# Nanobody mutants against a DUF2283 domain-containing protein

The target was a bacterial DUF2283 domain-containing protein.

Target sequence: MIYDHEANIICLEVAKGKIHNAKEFGNFIIHISKAGKPILIEILDGSKFIGQMDKVKKIKKFSEEIATAS

Starting nanobody, numbered sequentially along the chain: EVQLVESGGGLVQAGGFLRLSCELRGSLTRLVGMAWFRQAPGKEREFVAGMDKTPEYAEFVKGRFTISRDNAKSTVYLQMSSLKPEDTAIYFCARLAAGFSLLDEDRYAYWGRGTQVTVSS

All structures, and every gain, loss or tie described here, were computed rather than measured.

## 1. R107L and Y110L

This double mutant in CDR3 ranked worse than the starting nanobody, the first reference. Binder Arg107 had formed a salt bridge with target Glu13 and a hydrogen bond to the Gly17 backbone. Binder Tyr110 had packed on target Ala22 and Ile29 and hydrogen-bonded to Glu24. Leucine side chains cannot form such polar bonds, but the mutant had no reliable pose, and neither mutation could be blamed individually.

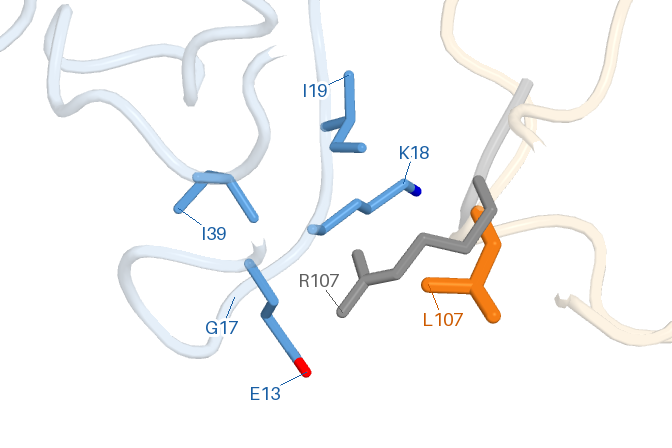
R107L near target Glu13, Gly17 and Ile19, with the old side chain gray, the new one orange and target residues blue. In every panel, a dashed line is a polar contact in that particular model; the text follows the consensus of the predictions, so the two can differ.

## 2. D106Q

D106Q ranked worse than the reference. Binder Asp106 had rested against target Lys18 and shared a backbone hydrogen bond with Ile19. Glutamine removed a negative charge beside that lysine, though the complex was too uncertain to show whether this mattered.

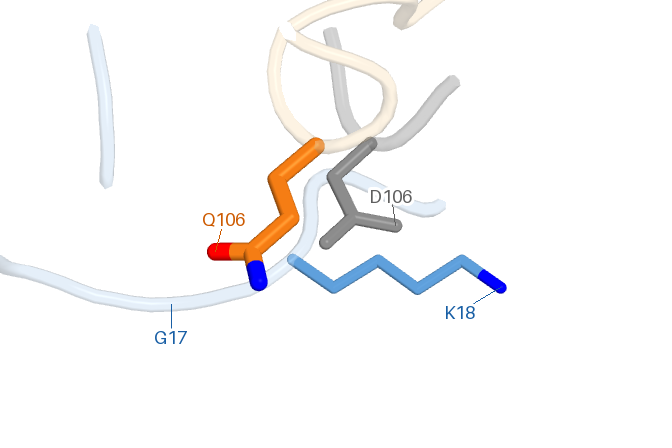
D106Q beside target Gly17 and Lys18.

## 3. A98V

A98V ranked better and became the reference. In CDR3, Ala98 had packed on target Asp4 and Ile9, with a backbone hydrogen bond to Glu42. Valine kept these and also reached Cys11, probably filling a small space against the target's strands. Elsewhere, binder Lys53 traded packing on target Glu6 for a salt bridge, and binder Leu28 lost contact with target Leu44.

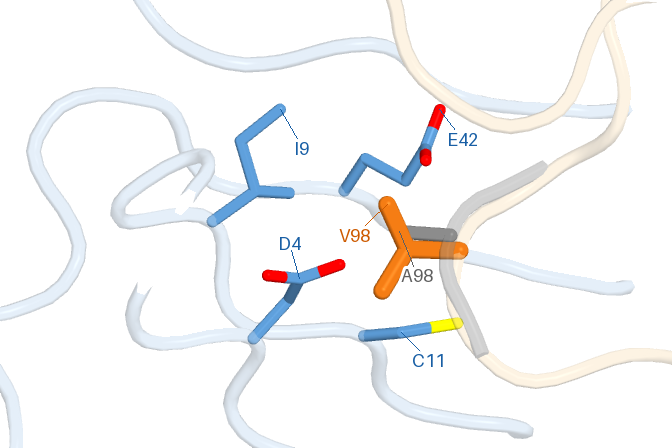
A98V among target Asp4, Ile9, Cys11 and Glu42.

## 4. V98P

Proline at the same position ranked worse, and valine stayed. No dependable pose emerged. Proline lacks an amide hydrogen and constrains the backbone, so it may have disrupted the hydrogen bond to target Glu42.

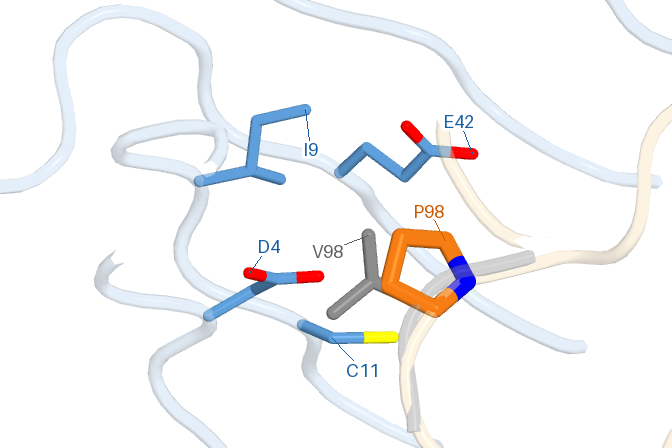
V98P with target Asp4, Ile9, Cys11 and Glu42.

## 5. D106Y and Y110F

Together these mutations ranked better, and both were carried forward. Binder Tyr106 kept aspartate's contacts with target Lys18 and Ile19. Binder Phe110 still packed on target Ala22 and Ile29 but lost the hydrogen bond to Glu24, while binder Val98 slipped away from target Cys11. The contacts did not explain the gain, and neither mutation was tested alone.

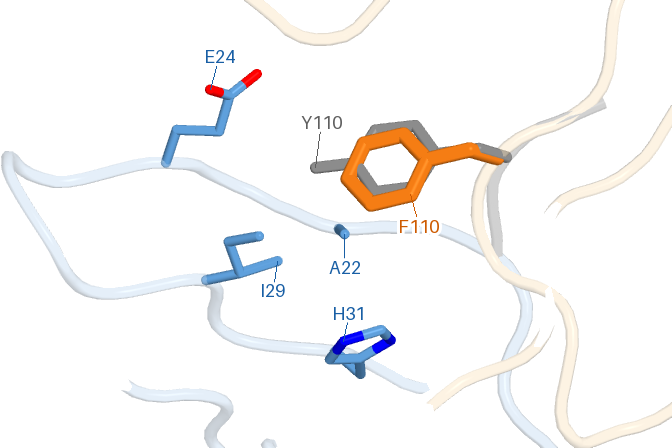
Y110F near target Ala22, Glu24, Ile29 and His31.

## 6. Y106Q and R107S

The pair ranked about level with the reference and was not kept. Binder Gln106 retained tyrosine's contacts and added a hydrogen bond to target Lys18. Binder Ser107 gave up arginine's bonds to target Glu13 and Gly17 and only grazed Ile19. Nearby packing shifted, with binder Val98 exchanging target Ile9 for Cys11 and Glu42. Gains and losses may have cancelled.

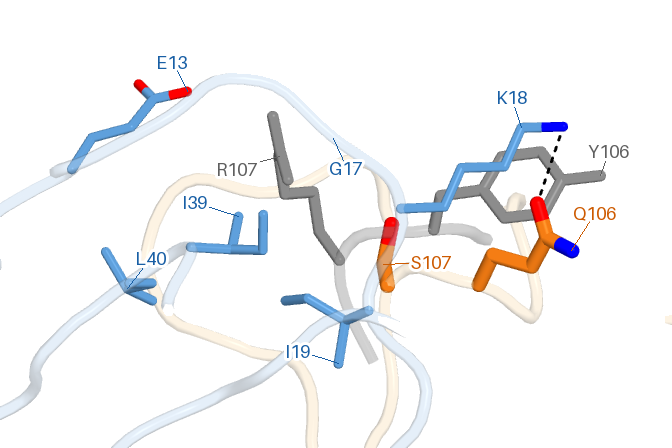
Y106Q and R107S near target Glu13, Gly17, Lys18 and Ile19.

## 7. Y106L

Y106L ranked far worse, leaving the reference unchanged. Like tyrosine, leucine packed on target Lys18 and kept the backbone bond to Ile19, so the contacts gave no reason for the drop. A flat aromatic ring may lie better along the lysine side chain than a branched aliphatic group.

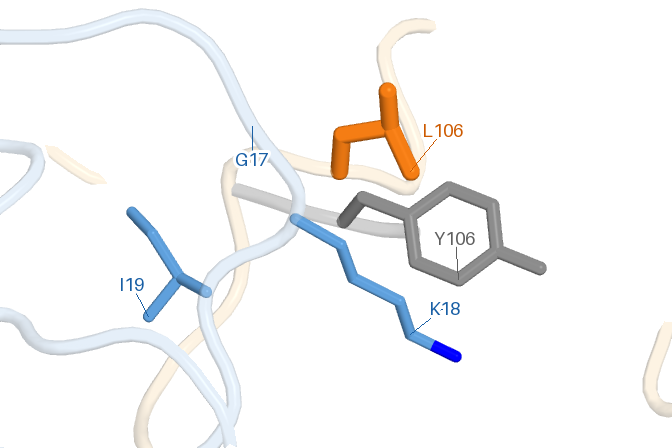
Y106L beside target Gly17, Lys18 and Ile19.

## 8. R107K

With lysine at position 107, the nanobody ranked worse. The hydrogen bond to the target Gly17 backbone survived, but the Glu13 salt bridge did not. Binder Asp52 also came close to the like-charged target Asp4, although binder Val98 regained target Cys11. Lysine may have kept the cost of a long, charged side chain without arginine's compensating ion pair.

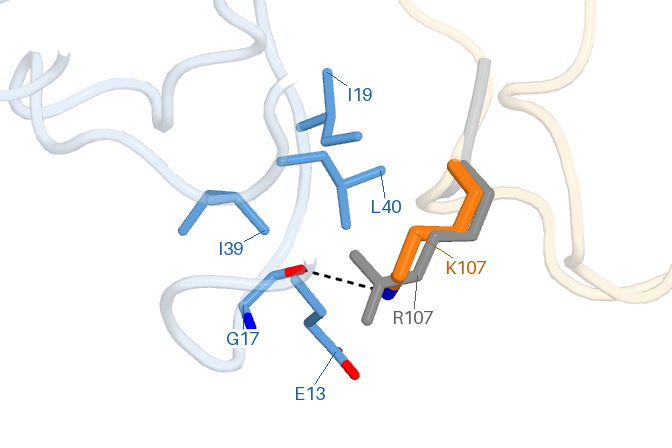
R107K near target Glu13, Gly17 and Ile19.

## 9. Y106D and R107Y

This combination also ranked worse than the reference. Binder Asp106 made the same contacts as tyrosine. Binder Tyr107 replaced arginine's bonds with a hydrogen bond to target Glu13 and packing on Ile19 and Leu40. That packing did not rescue the mutant, whose decline could have come from either position.

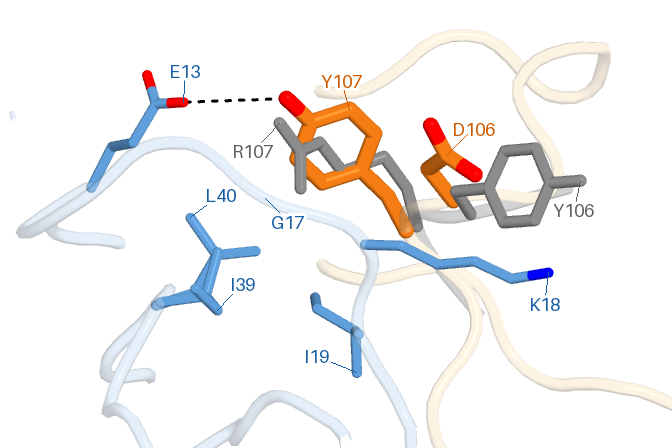
Y106D and R107Y near target Glu13, Lys18, Ile19 and Leu40.

## 10. T29N

The CDR1 mutation T29N left the ranking essentially unchanged and was not retained. Neither threonine nor asparagine touched the target consistently, which fitted the neutral result.

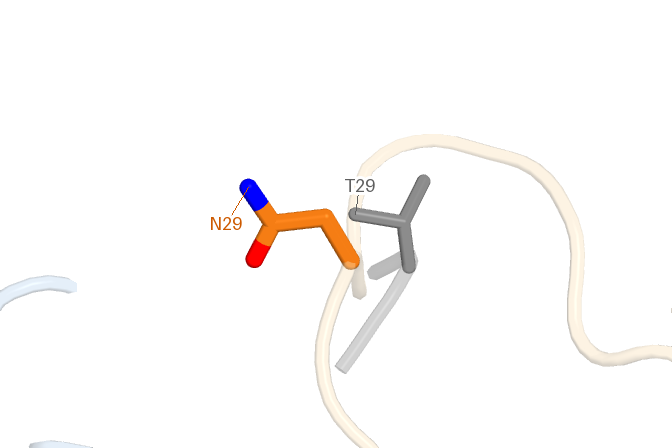
T29N, with no target residue close enough to be drawn.

## 11. R107N

R107N ranked better and gave a new reference. Asparagine lost arginine's bonds to target Glu13 and Gly17 and merely brushed Ile19. However, binder Phe100 now packed on target Glu13, and binder Val98 on target Cys11 and Glu42. Binder Val2 and Ala109 lost packing on target Glu24 and His31, respectively. A shorter side chain may have let CDR3 settle more favorably, outweighing the salt bridge.

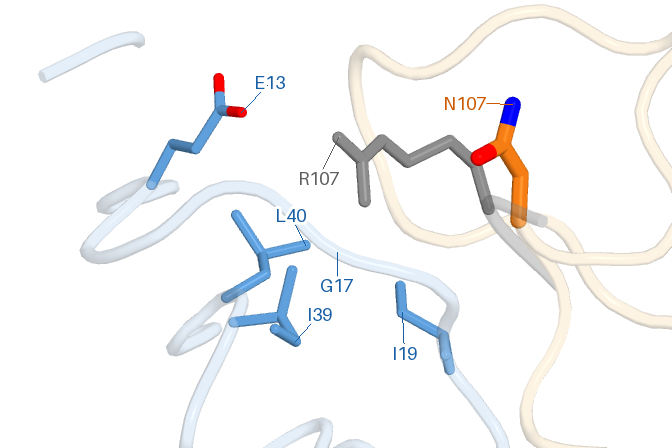
R107N near target Glu13, Gly17, Ile19 and Leu40.

## 12. Y106Q

On the Asn107 background, Y106Q ranked far worse. Glutamine preserved the contacts with target Lys18 and Ile19, but binder Phe100 no longer packed on target Glu13. The tyrosine ring may have helped position the loop. The same mutation had been tolerated alongside Ser107, so its cost seemed to depend on context.

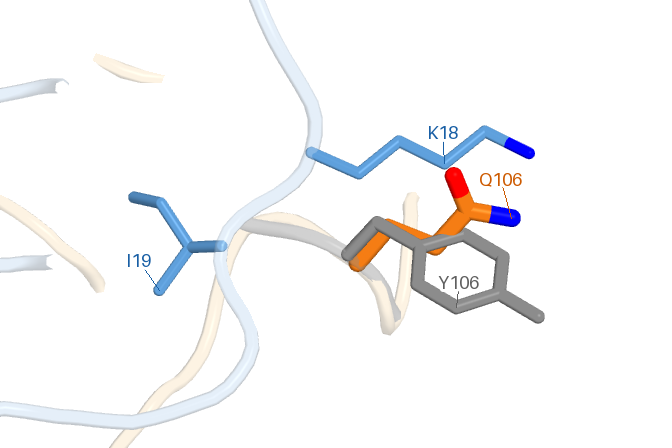
Y106Q beside target Lys18 and Ile19.

## 13. V98A

Reverting to alanine ranked worse than the reference. Binder residue 98 kept its packing and backbone bond with target Glu42 but lost Asp4 and Cys11. Binder Arg30 also lost its hydrogen bond to the target Glu6 backbone. As in mutant 3, alanine appeared too small for the site.

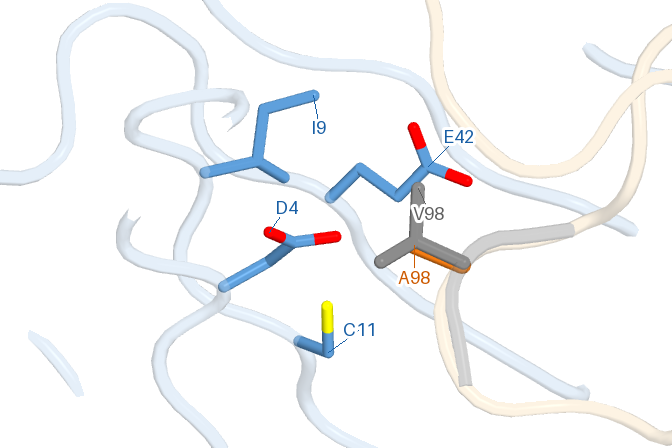
V98A among target Asp4, Ile9, Cys11 and Glu42.

## 14. Y106N and Y108E

The mutant carrying both ranked far worse. Binder Tyr106 had lain against target Lys18, whereas binder Tyr108 had only skimmed target Ile19. Removing both rings might have cost packing or altered the shape of CDR3, but the predicted pose was too uncertain to tell.

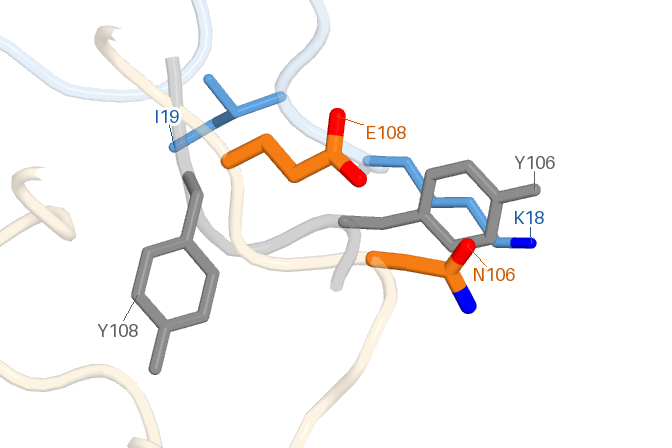
Y106N and Y108E near target Lys18 and Ile19.

## 15. V98T

V98T ranked about the same, so valine remained. Threonine kept the packing on target Asp4 and Cys11 and the backbone bond to Glu42, and swapped packing on Glu42 for another hydrogen bond. Both residues are small and beta-branched, suggesting that shape mattered more here than polarity.

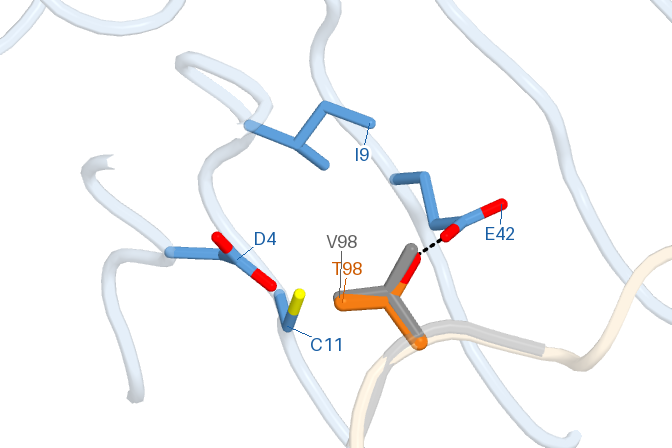
V98T with target Asp4, Ile9, Cys11 and Glu42.

## 16. A109E

Glutamate at CDR3 position 109 ranked far worse, and no credible pose was found. Binder Ala109 had packed on target Asn21 and Ala22. A larger, charged side chain may not have fitted there, and could have been repelled by target Glu42 nearby.

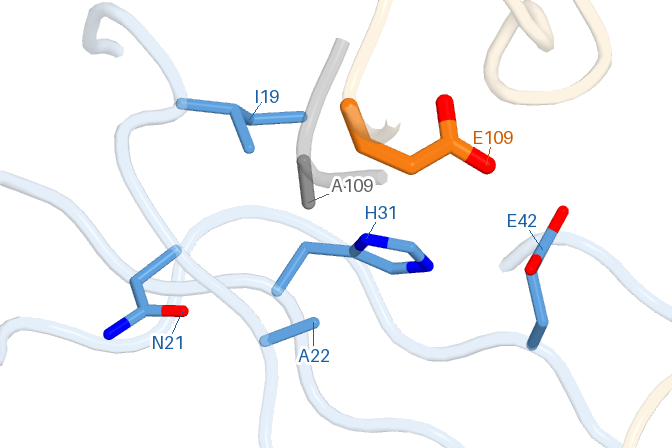
A109E near target Asn21, Ala22, His31 and Glu42.

## 17. V98M and Y106Q

These two mutations ranked far worse than the reference and left the binding mode unresolved. Methionine may have been too long for valine's site among target Asp4, Cys11 and Glu42. However, Y106Q alone had already caused a large drop, so methionine's own effect remained unknown.

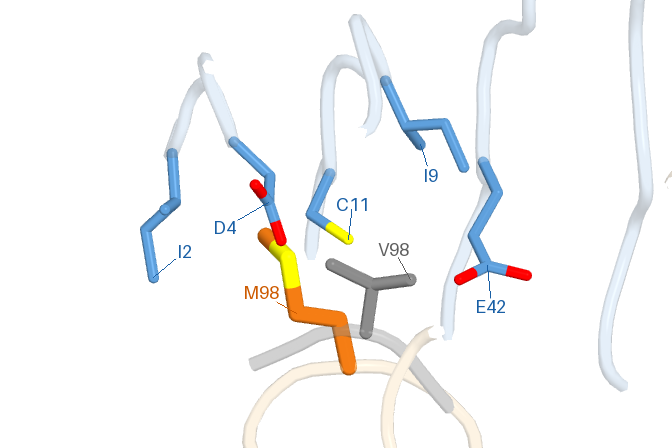
V98M among target Ile2, Asp4, Ile9, Cys11 and Glu42.

## 18. L28F and T29N

This CDR1 pair ranked better and became the reference. Binder Leu28 had packed on target Leu44, and phenylalanine extended that contact to Asp45. Binder Asn29 lightly touched target Ile29 and Leu44, where threonine had made no lasting contact.

Elsewhere, binder Val2 packed on target Glu24 again, binder Leu31 met target Glu6, and binder Lys53 gained a salt bridge with target Asp4. Binder Ser27 lost its bond to target Glu24, and binder Arg30 left target Glu6 and Ala7. Since T29N alone had been neutral on an earlier reference, the larger ring was the likelier source of the gain, though L28F was never tested alone.

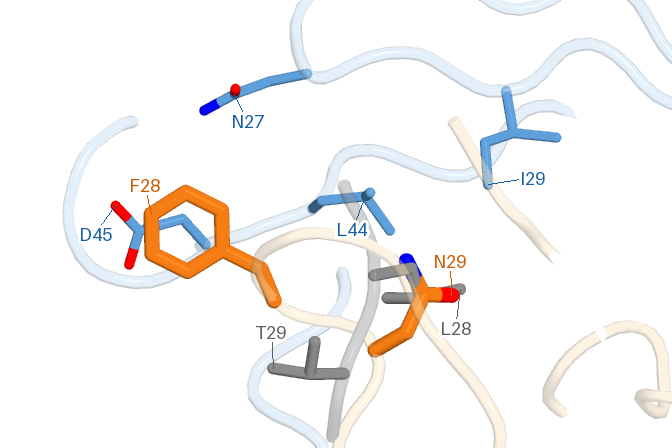
L28F and T29N near target Asn27, Ile29, Leu44 and Asp45, with the old binder laid onto the new pose.

## What the predictions favored

Mutant 18 was the best design overall. It carried L28F, T29N, A98V, D106Y, R107N and Y110F, ranked far better than the start, and had a confidently predicted interface.

Final nanobody: EVQLVESGGGLVQAGGFLRLSCELRGSFNRLVGMAWFRQAPGKEREFVAGMDKTPEYAEFVKGRFTISRDNAKSTVYLQMSSLKPEDTAIYFCARLAVGFSLLDEYNYAFWGRGTQVTVSS

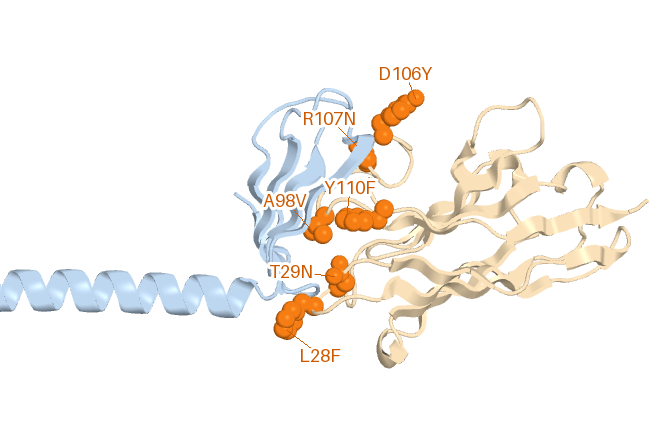
The final complex, with the target pale blue, the binder pale orange and side chains that differ from the start as orange spheres.

CDR3 carried most of the modelled interface. The predictions favored a small beta-branched residue at binder position 98, against target Asp4, Ile9, Cys11 and Glu42. They also favored tyrosine at 106 over target Lys18, a short polar asparagine at 107, and alanine at 109 against target Asn21 and Ala22. Phenylalanines at 28 and 110, both introduced alongside other mutations, covered target Leu44 and Asp45, and Ala22, Glu24 and Ile29, respectively.

Several unmutated binder residues completed the interface. Phe100 packed on target Glu13, Ile19, Ile39 and Leu40, while the positive Arg95 paired with target Glu42, and Lys53 with target Asp4 and Glu6.

The predictions disfavored proline or alanine at binder position 98, leucine and usually glutamine at 106, lysine at 107, and glutamate at 109. Overall, close packing with intact backbone bonds to target Ile19 and Glu42 appeared to matter more than keeping every side-chain hydrogen bond or salt bridge.